A single tyrosine stands among the leucines and other small, oily side chains on the helical face of our target, the small subunit of exodeoxyribonuclease 7 from Desulfovibrionaceae.

Target sequence: MSAKKPTFEKNIDRLRAIVEQLESGELPLDLGVSLYKEGQTLAASCRTQLEEARLVVSQATPEGLKPFDHAAGEEN

Starting minibinder: MSLEEMEEILEELEEEFEEIEEEFEEAESKEELAEIFMKFTDLFKKLLILAYELEEEIRESGSKAAKEAYRRVIEIRKEIAKNMREIIDEL

This is the structural model for those sequences.
């Protein structure tokens, strides 16, 4: 019963497919609105995933900072 | 909405496209790229709605000016999609 959360790569793949559909010359209005909504949601998810990754990096080594727990921090 | 008003909106959307392109050229982070993608997506929606209205005008009047505006809308939508693909390739 568990649903898989979309990975960043999966989100990117879906965004790429959406862009291909948006480029079509005869895009019906309702399909275009649906693709717009999905594209906005996926892009926002990608932004959140990127922000989370940046926060992890800045915690570990933003500009030479090191975690107090040195034994564990060497892998960050 | 009159054809003249639709043409004025189109000019505004063309300016918006150029502004977003400048943001893309100046972007320095992937978070900014995602935001710019969302701006292109929103602009695409505005152009989609405008295209729908121009299609109605073309069907009712056959106006050459409406057909030319429609061609410009379709051209910008293609440029937006190209920029969106470029962003995706950098994410």
């Amino acid at each position: 019963m568990s649903a898989k959360k979309p990975t960043f790569e999966k989100n990117i793949d879906r965004l790429r497919a959406i862009v291909e559909q948006l480029e079509s010359g005869e895009l019906p209005l309702d399909l275009g609105v649906s693709l717009y909504k999905e594209g906005q949601t996926l892009a926002a998810s990608c932004r959140t995933q990127l922000e989370e990754a940046r926060l992890v990096v800045s915690q570990a080594t933003p500009e030479g900072l090191k975690p107090f727990d040195h034994a564990a921090g060497e892998e960050n | 909405m009159s054809l003249e008003e639709m043409e004025e909106i189109l000019e505004e959307l063309e300016e918006e496209f150029e502004e977003i392109e400048e943001e893309f050229e100046e972007a320095e982070s992937k978070e900014e790229l995602a935001e710019i993608f969302m701006k292109f997506t929103d602009l695409f929606k505005k152009l989609l709605i405008l295209a729908y209205e121009l299609e109605e005008e073309i069907r009712e009047s056959g106006s050459k000016a409406a057909k030319e505006a429609y061609r410009r809308v379709i051209e910008i939508r293609k440029e937006i999609a190209k920029n969106m693909r470029e962003i995706i390739d950098e994410l």

All structures and binding effects here are computational predictions, with no experimental measurements behind them. Each candidate adds mutations to the best binder so far, called the parent sequence, and is compared with it.

## Candidate 1

What happens with E35N, F44R and M84L? Predicted affinity is far lower, and no reliable pose emerges. In the parent, binder Glu35 lies against target Arg47, while binder Phe44 and Met84 share target Leu22. Placing arginine's charge beside that leucine may be costly, though the three effects cannot be separated.

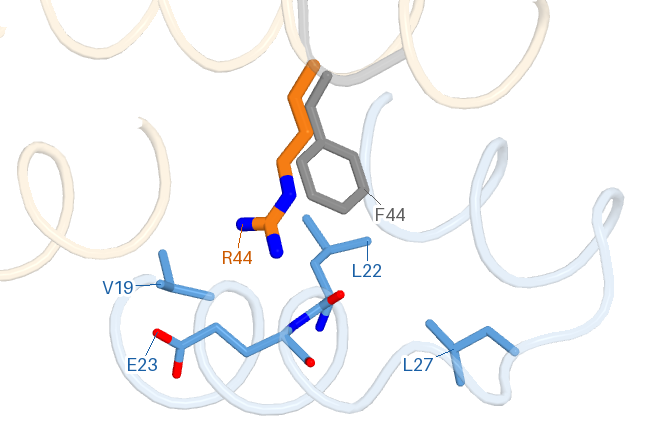
F44R near target Leu22 and Leu27, with the old side chain gray, the new one orange and target residues blue. Here and below, any dashes link polar atoms that lie close in one sampled model; the text follows the consensus of the predictions, so the two can differ.

## Candidate 2

How do E35G, F37L and T41R fare? This is a much poorer predicted binder, with no dependable placement. Leucine offers less surface than binder Phe37, which covers target Leu15, Val19 and Ala43. Arginine may crowd target Tyr36 and Gln40, and glycine tends to loosen a helix.

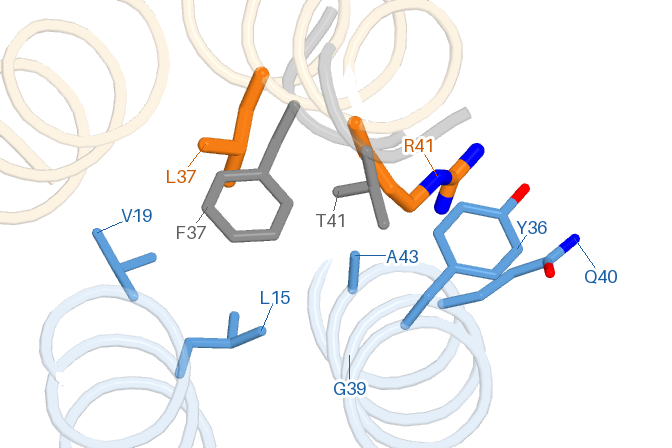
T41R and F37L with target Leu15, Val19, Tyr36 and Gln40.

## Candidate 3

What do E31D and M84Q do? They are predicted to diminish binding sharply. Binder Asp31 keeps the salt bridge to target Arg54 but stops packing against Leu50 and Glu51. Binder Gln84 retains target Val19 and loses Leu22. New hydrogen bonds from binder Asp42 to target Tyr36 and Gln40 apparently cannot repay the lost packing.

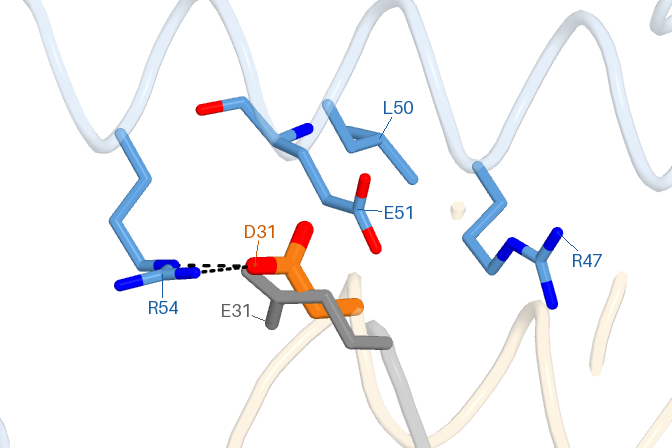
E31D beside target Leu50, Glu51 and Arg54.

## Candidate 4

What follows from Y70R, R77K and L91T? The candidate is predicted to bind much worse. Neither binder Arg70 nor Lys77 holds a steady target contact, and residue 91, in the terminal loop, shifts from target Ile12 to Phe8. Binder Phe44 and Leu48 both release target Leu27, suggesting a wider disturbance.

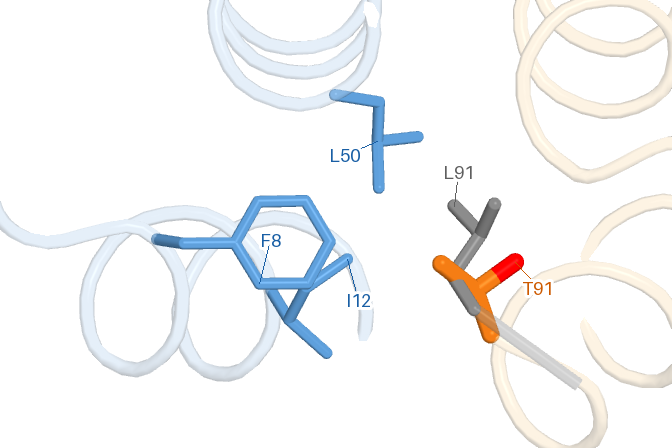
L91T near target Phe8 and Ile12.

## Candidate 5

How does the model judge E35Q, R85Q and I88K? It finds binding far less likely and settles on no pose. Binder Arg85 only grazes the target in the parent, but Ile88 rests on target Leu15, Arg16 and Val19. Lysine there would bring positive charge to oily residues and an arginine, a plausible liability.

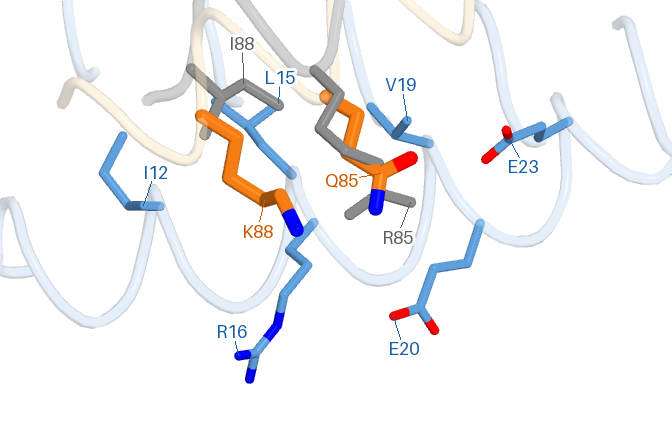
I88K and R85Q facing target Leu15, Arg16, Val19 and Glu23.

## Candidate 6

What about R77I with L91I? Predicted affinity drops steeply, and the complex is uncertain. The parent's Arg77 just brushes target Leu27, and its Leu91 touches target Ile12. These modest contacts do not explain so large an effect.

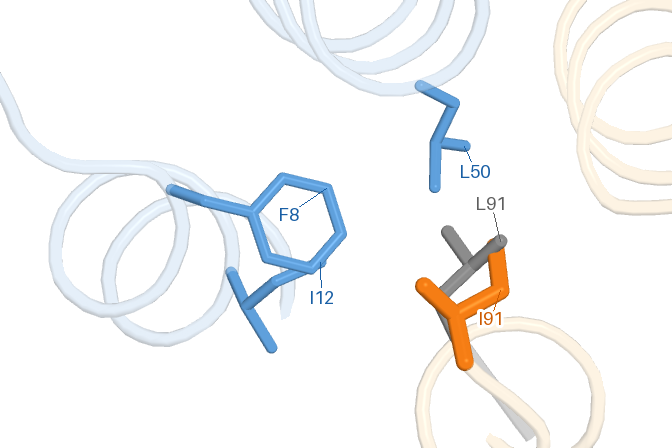
L91I laid onto the parent's pose, near target Phe8 and Ile12.

## Candidate 7

Where do L48F and A81L lead? They give a far poorer predicted binder. Binder Phe48 keeps leucine's partners, target Leu27, Leu29 and Gly32, and binder Leu81 adds target Leu22 to Glu23. However, binder Phe44 loses target Leu27 and binder Glu35 loses target Arg47, so the added bulk may unseat the helix.

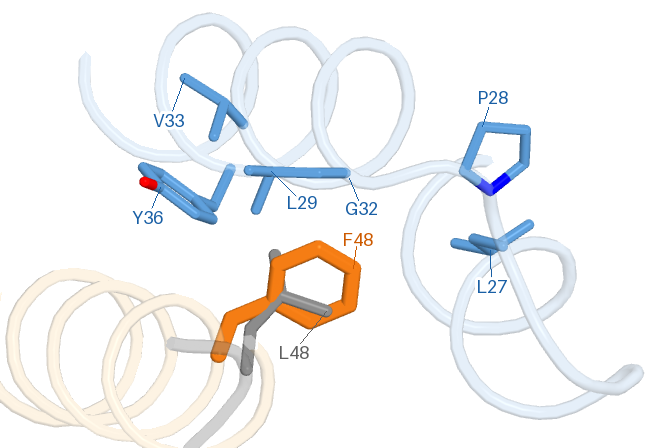
L48F beside target Leu27, Leu29 and Gly32.

## Candidate 8

What is the effect of T41I and L91Y? The pair is predicted to bind worse. Binder Ile41 adds target Leu22 and Gly39 to Tyr36 and Gln40, while binder Tyr91 adds target Phe8 and Leu50 to Ile12. The contacts leave this decline unexplained: touching more residues need not mean fitting them well.

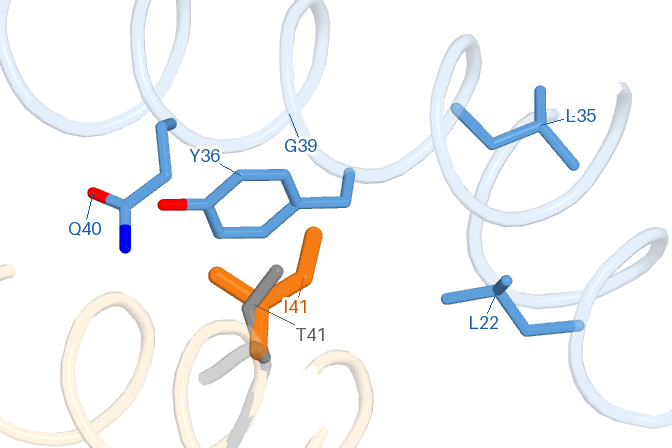
T41I among target Leu22, Tyr36, Gly39 and Gln40.

## Candidate 9

How do E31I and F37W perform? Together they are predicted to boost binding, and both enter the parent sequence. Binder Ile31 gives up the salt bridge to target Arg54 but still packs against it, Leu50 and Glu51. Binder Trp37 keeps target Leu15, Val19 and Ala43 and reaches Gly39, whose lack of a side chain probably leaves room for the larger ring. Either mutation could drive the gain.

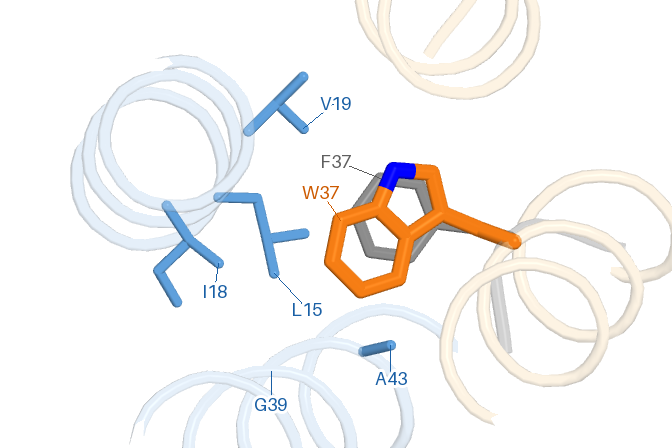
F37W with target Leu15, Val19, Gly39 and Ala43.

## Candidate 10

What comes of L48F with I88V? Binding is much less likely, by the model. Both binder positions keep their partners, although valine offers less surface to target Leu15 and Arg16. As in candidate 7, binder Phe44 loses target Leu27, hinting that a ring at position 48 disturbs its neighbour.

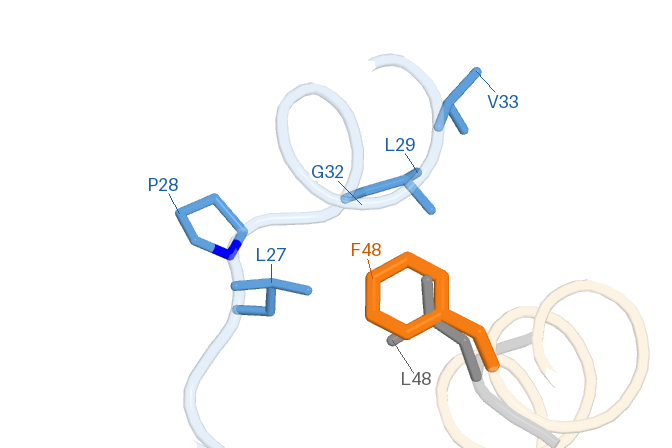
L48F near target Leu27, Leu29 and Gly32.

## Candidate 11

What do E4R, E22R and M38R bring? Predicted affinity is much lower. The first two lie in the binder's first helix, without steady target contacts. Binder Arg38 gains a hydrogen bond to target Gln40 but loses methionine's packing on it. Binder Asp89 also loses its salt bridge to target Arg16, perhaps reflecting the large shift toward positive charge.

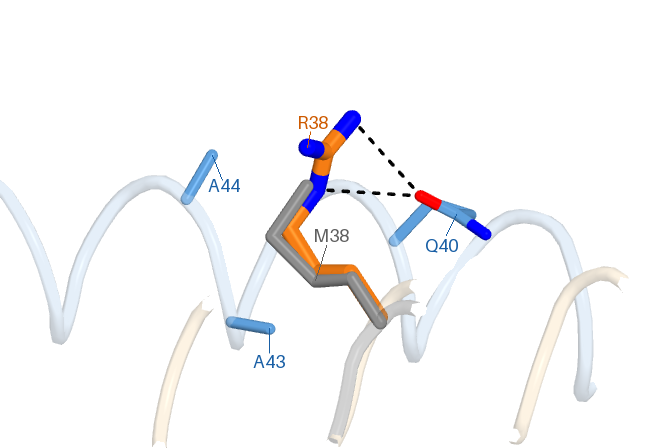
M38R against target Gln40, Ala43 and Ala44.

## Candidate 12

How does the binder respond to T41W, D42F and Y52F? It is predicted to bind far worse, without a trustworthy pose. The parent's Thr41 packs against target Tyr36, its Asp42 hydrogen-bonds to that tyrosine, and its Tyr52 rests on target Leu29. Phe42 cannot make that bond, and two new rings may overcrowd the spot.

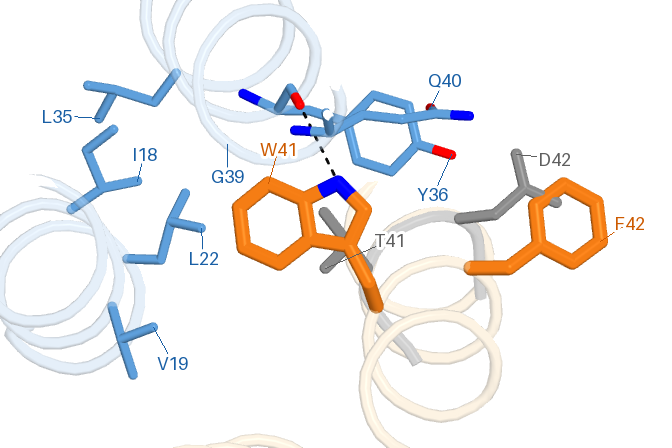
T41W and D42F around target Tyr36, Gly39 and Gln40.

## Candidate 13

And M38N with L48V? These are predicted to diminish binding greatly, leaving the pose unresolved. Binder Met38 spans target Gln40, Ala43 and Ala44, while binder Leu48 meets target Leu27, Leu29 and Gly32. Both replacements are shorter and less suited to helices, so packing may suffer at both places.

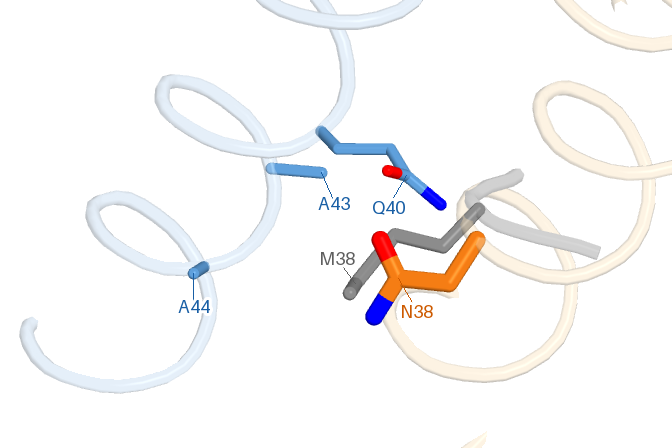
M38N near target Gln40, Ala43 and Ala44.

## Candidate 14

What results from I31L and M84W? A much poorer predicted binder results, with no convincing pose. Leucine reshapes the binder's contact with target Leu50, Glu51 and Arg54. Tryptophan may be too bulky where binder Met84 meets target Val19 and Leu22, but neither mutation is tested alone.

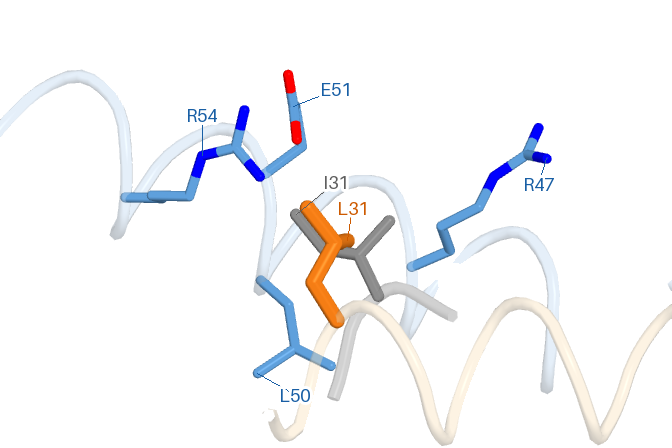
I31L beside target Leu50, Glu51 and Arg54.

## Candidate 15

How do E35V, F44Y and D89N compare? Predicted affinity is about the same, and the parent stays. Binder Val35 still touches target Arg47. Binder Tyr44 keeps target Leu22 and Leu27 and adds a hydrogen bond to the Leu22 backbone, while binder Asn89 gives up the salt bridge to target Arg16. Gain and loss may cancel.

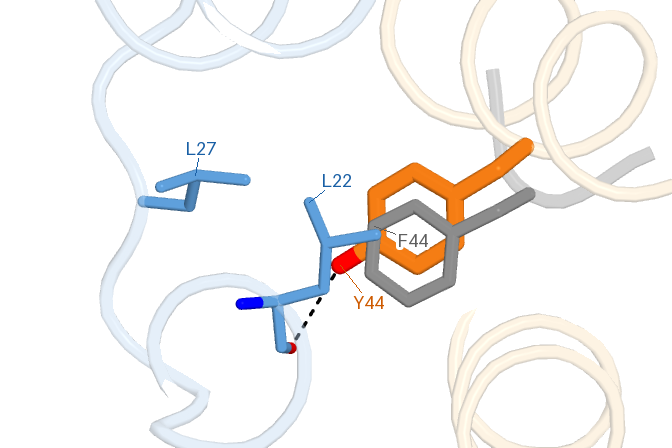
F44Y with target Leu22 and Leu27.

## Candidate 16

What changes with F44D, E75A and I88L? This is a better predicted binder, and all three mutations join the parent sequence. Binder Asp44 leaves target Leu22 and Leu27 to hydrogen-bond with Tyr36. Binder Arg77 now bonds to that tyrosine and the target's Leu22 backbone, and binder Leu48 trades target Gly32 for Tyr36.

Binder Leu88 adds target Ile12 to Leu15 and Arg16, while binder Ala75 has no steady contact. The polar network and the longer reach are both plausible contributors.

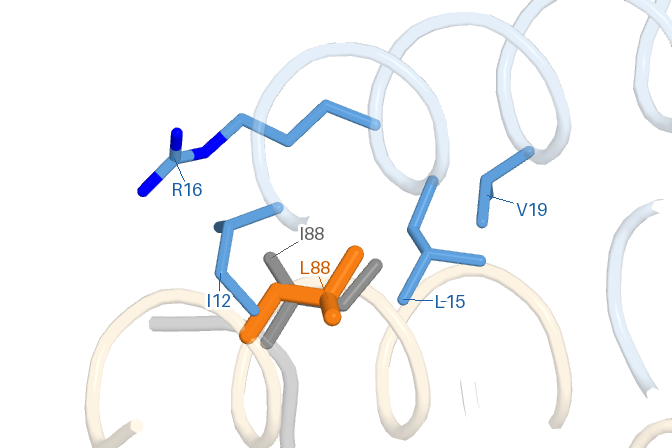
I88L among target Ile12, Leu15, Arg16 and Val19.

## Candidate 17

What is the outcome of E35F and D42Q? The model makes binding far less likely. Binder Phe35 ends glutamate's close approach to the like-charged target Glu51 but scarcely meets Arg47, and binder Gln42 loses aspartate's hydrogen bond to target Gln40. Binder Arg77 and Leu48 release target Leu22 and Leu27 respectively, suggesting a shifted fit.

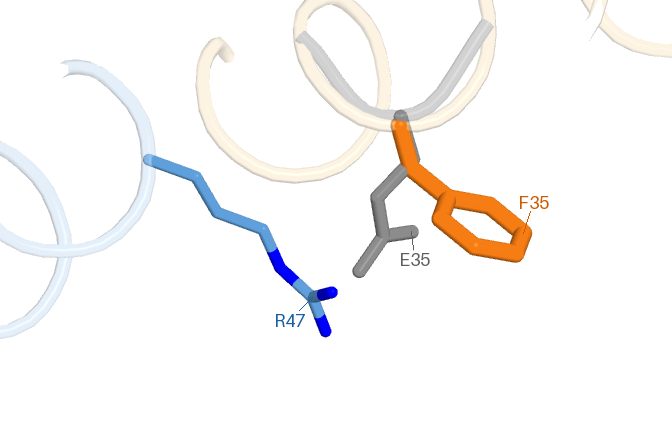
E35F next to target Arg47.

## Candidate 18

How do E35P, D44L and A81V turn out? Predicted affinity is far lower. Binder Pro35 and Val81 keep target Arg47 and Glu23 respectively, though proline can distort a helix. Binder Leu44 exchanges the bonds to target Tyr36 for packing on Leu22. Binder Leu48 loses target Leu27 and Tyr36, and binder Arg77 loses its bond to the target's backbone, so the network may depend on aspartate.

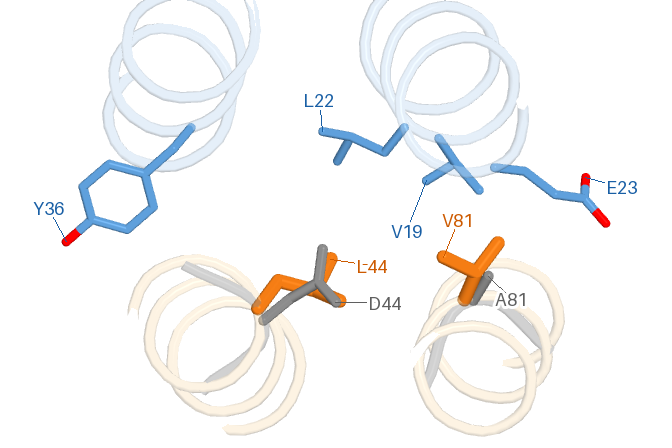
D44L and A81V near target Leu22, Glu23 and Tyr36.

## What this target wants

Candidate 16 is the best overall, carrying E31I, F37W, F44D, E75A and I88L. It is predicted to bind better than the start, with a confidently modelled interface.

Final sequence: MSLEEMEEILEELEEEFEEIEEEFEEAESKIELAEIWMKFTDLDKKLLILAYELEEEIRESGSKAAKEAYRRVIAIRKEIAKNMREILDEL

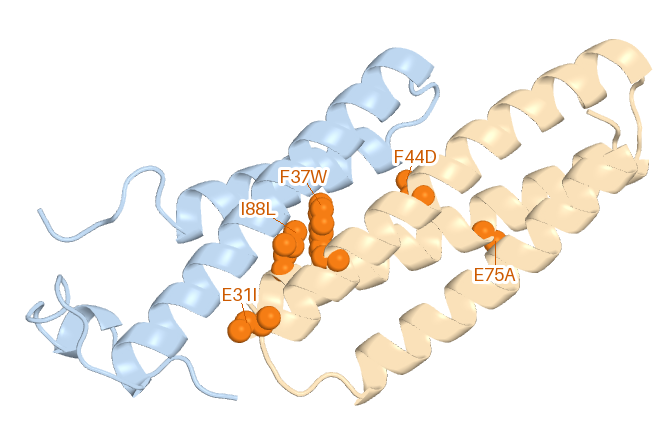
The final complex, with the target pale blue, the binder pale orange and side chains that differ from the start as orange spheres.

The predictions favor closely fitted hydrophobic side chains on the binder's second and third helices. Ile31 lies against target Leu50, Trp37 over target Leu15, Val19 and Gly39, and Met38 across target Ala43 and Ala44. Binder Leu48 meets target Leu27 and Leu29, Met84 meets target Val19, and Leu88 and Leu91 cover target Ile12.

They also favor polar partners around target Tyr36 and Gln40, supplied by binder Asp42, Asp44 and Arg77 alongside a small Thr41. Binder Arg85 and Asp89 form salt bridges with target Glu23 and Arg16, although the latter appears negotiable.

The model disfavors candidates with positive charge on the oily patches, extra bulk at binder positions 41, 48, 81 or 84, shorter side chains at 38, 48 or 88, or glycine or proline at 35. Because every candidate combines mutations, these preferences remain inferences about individual positions.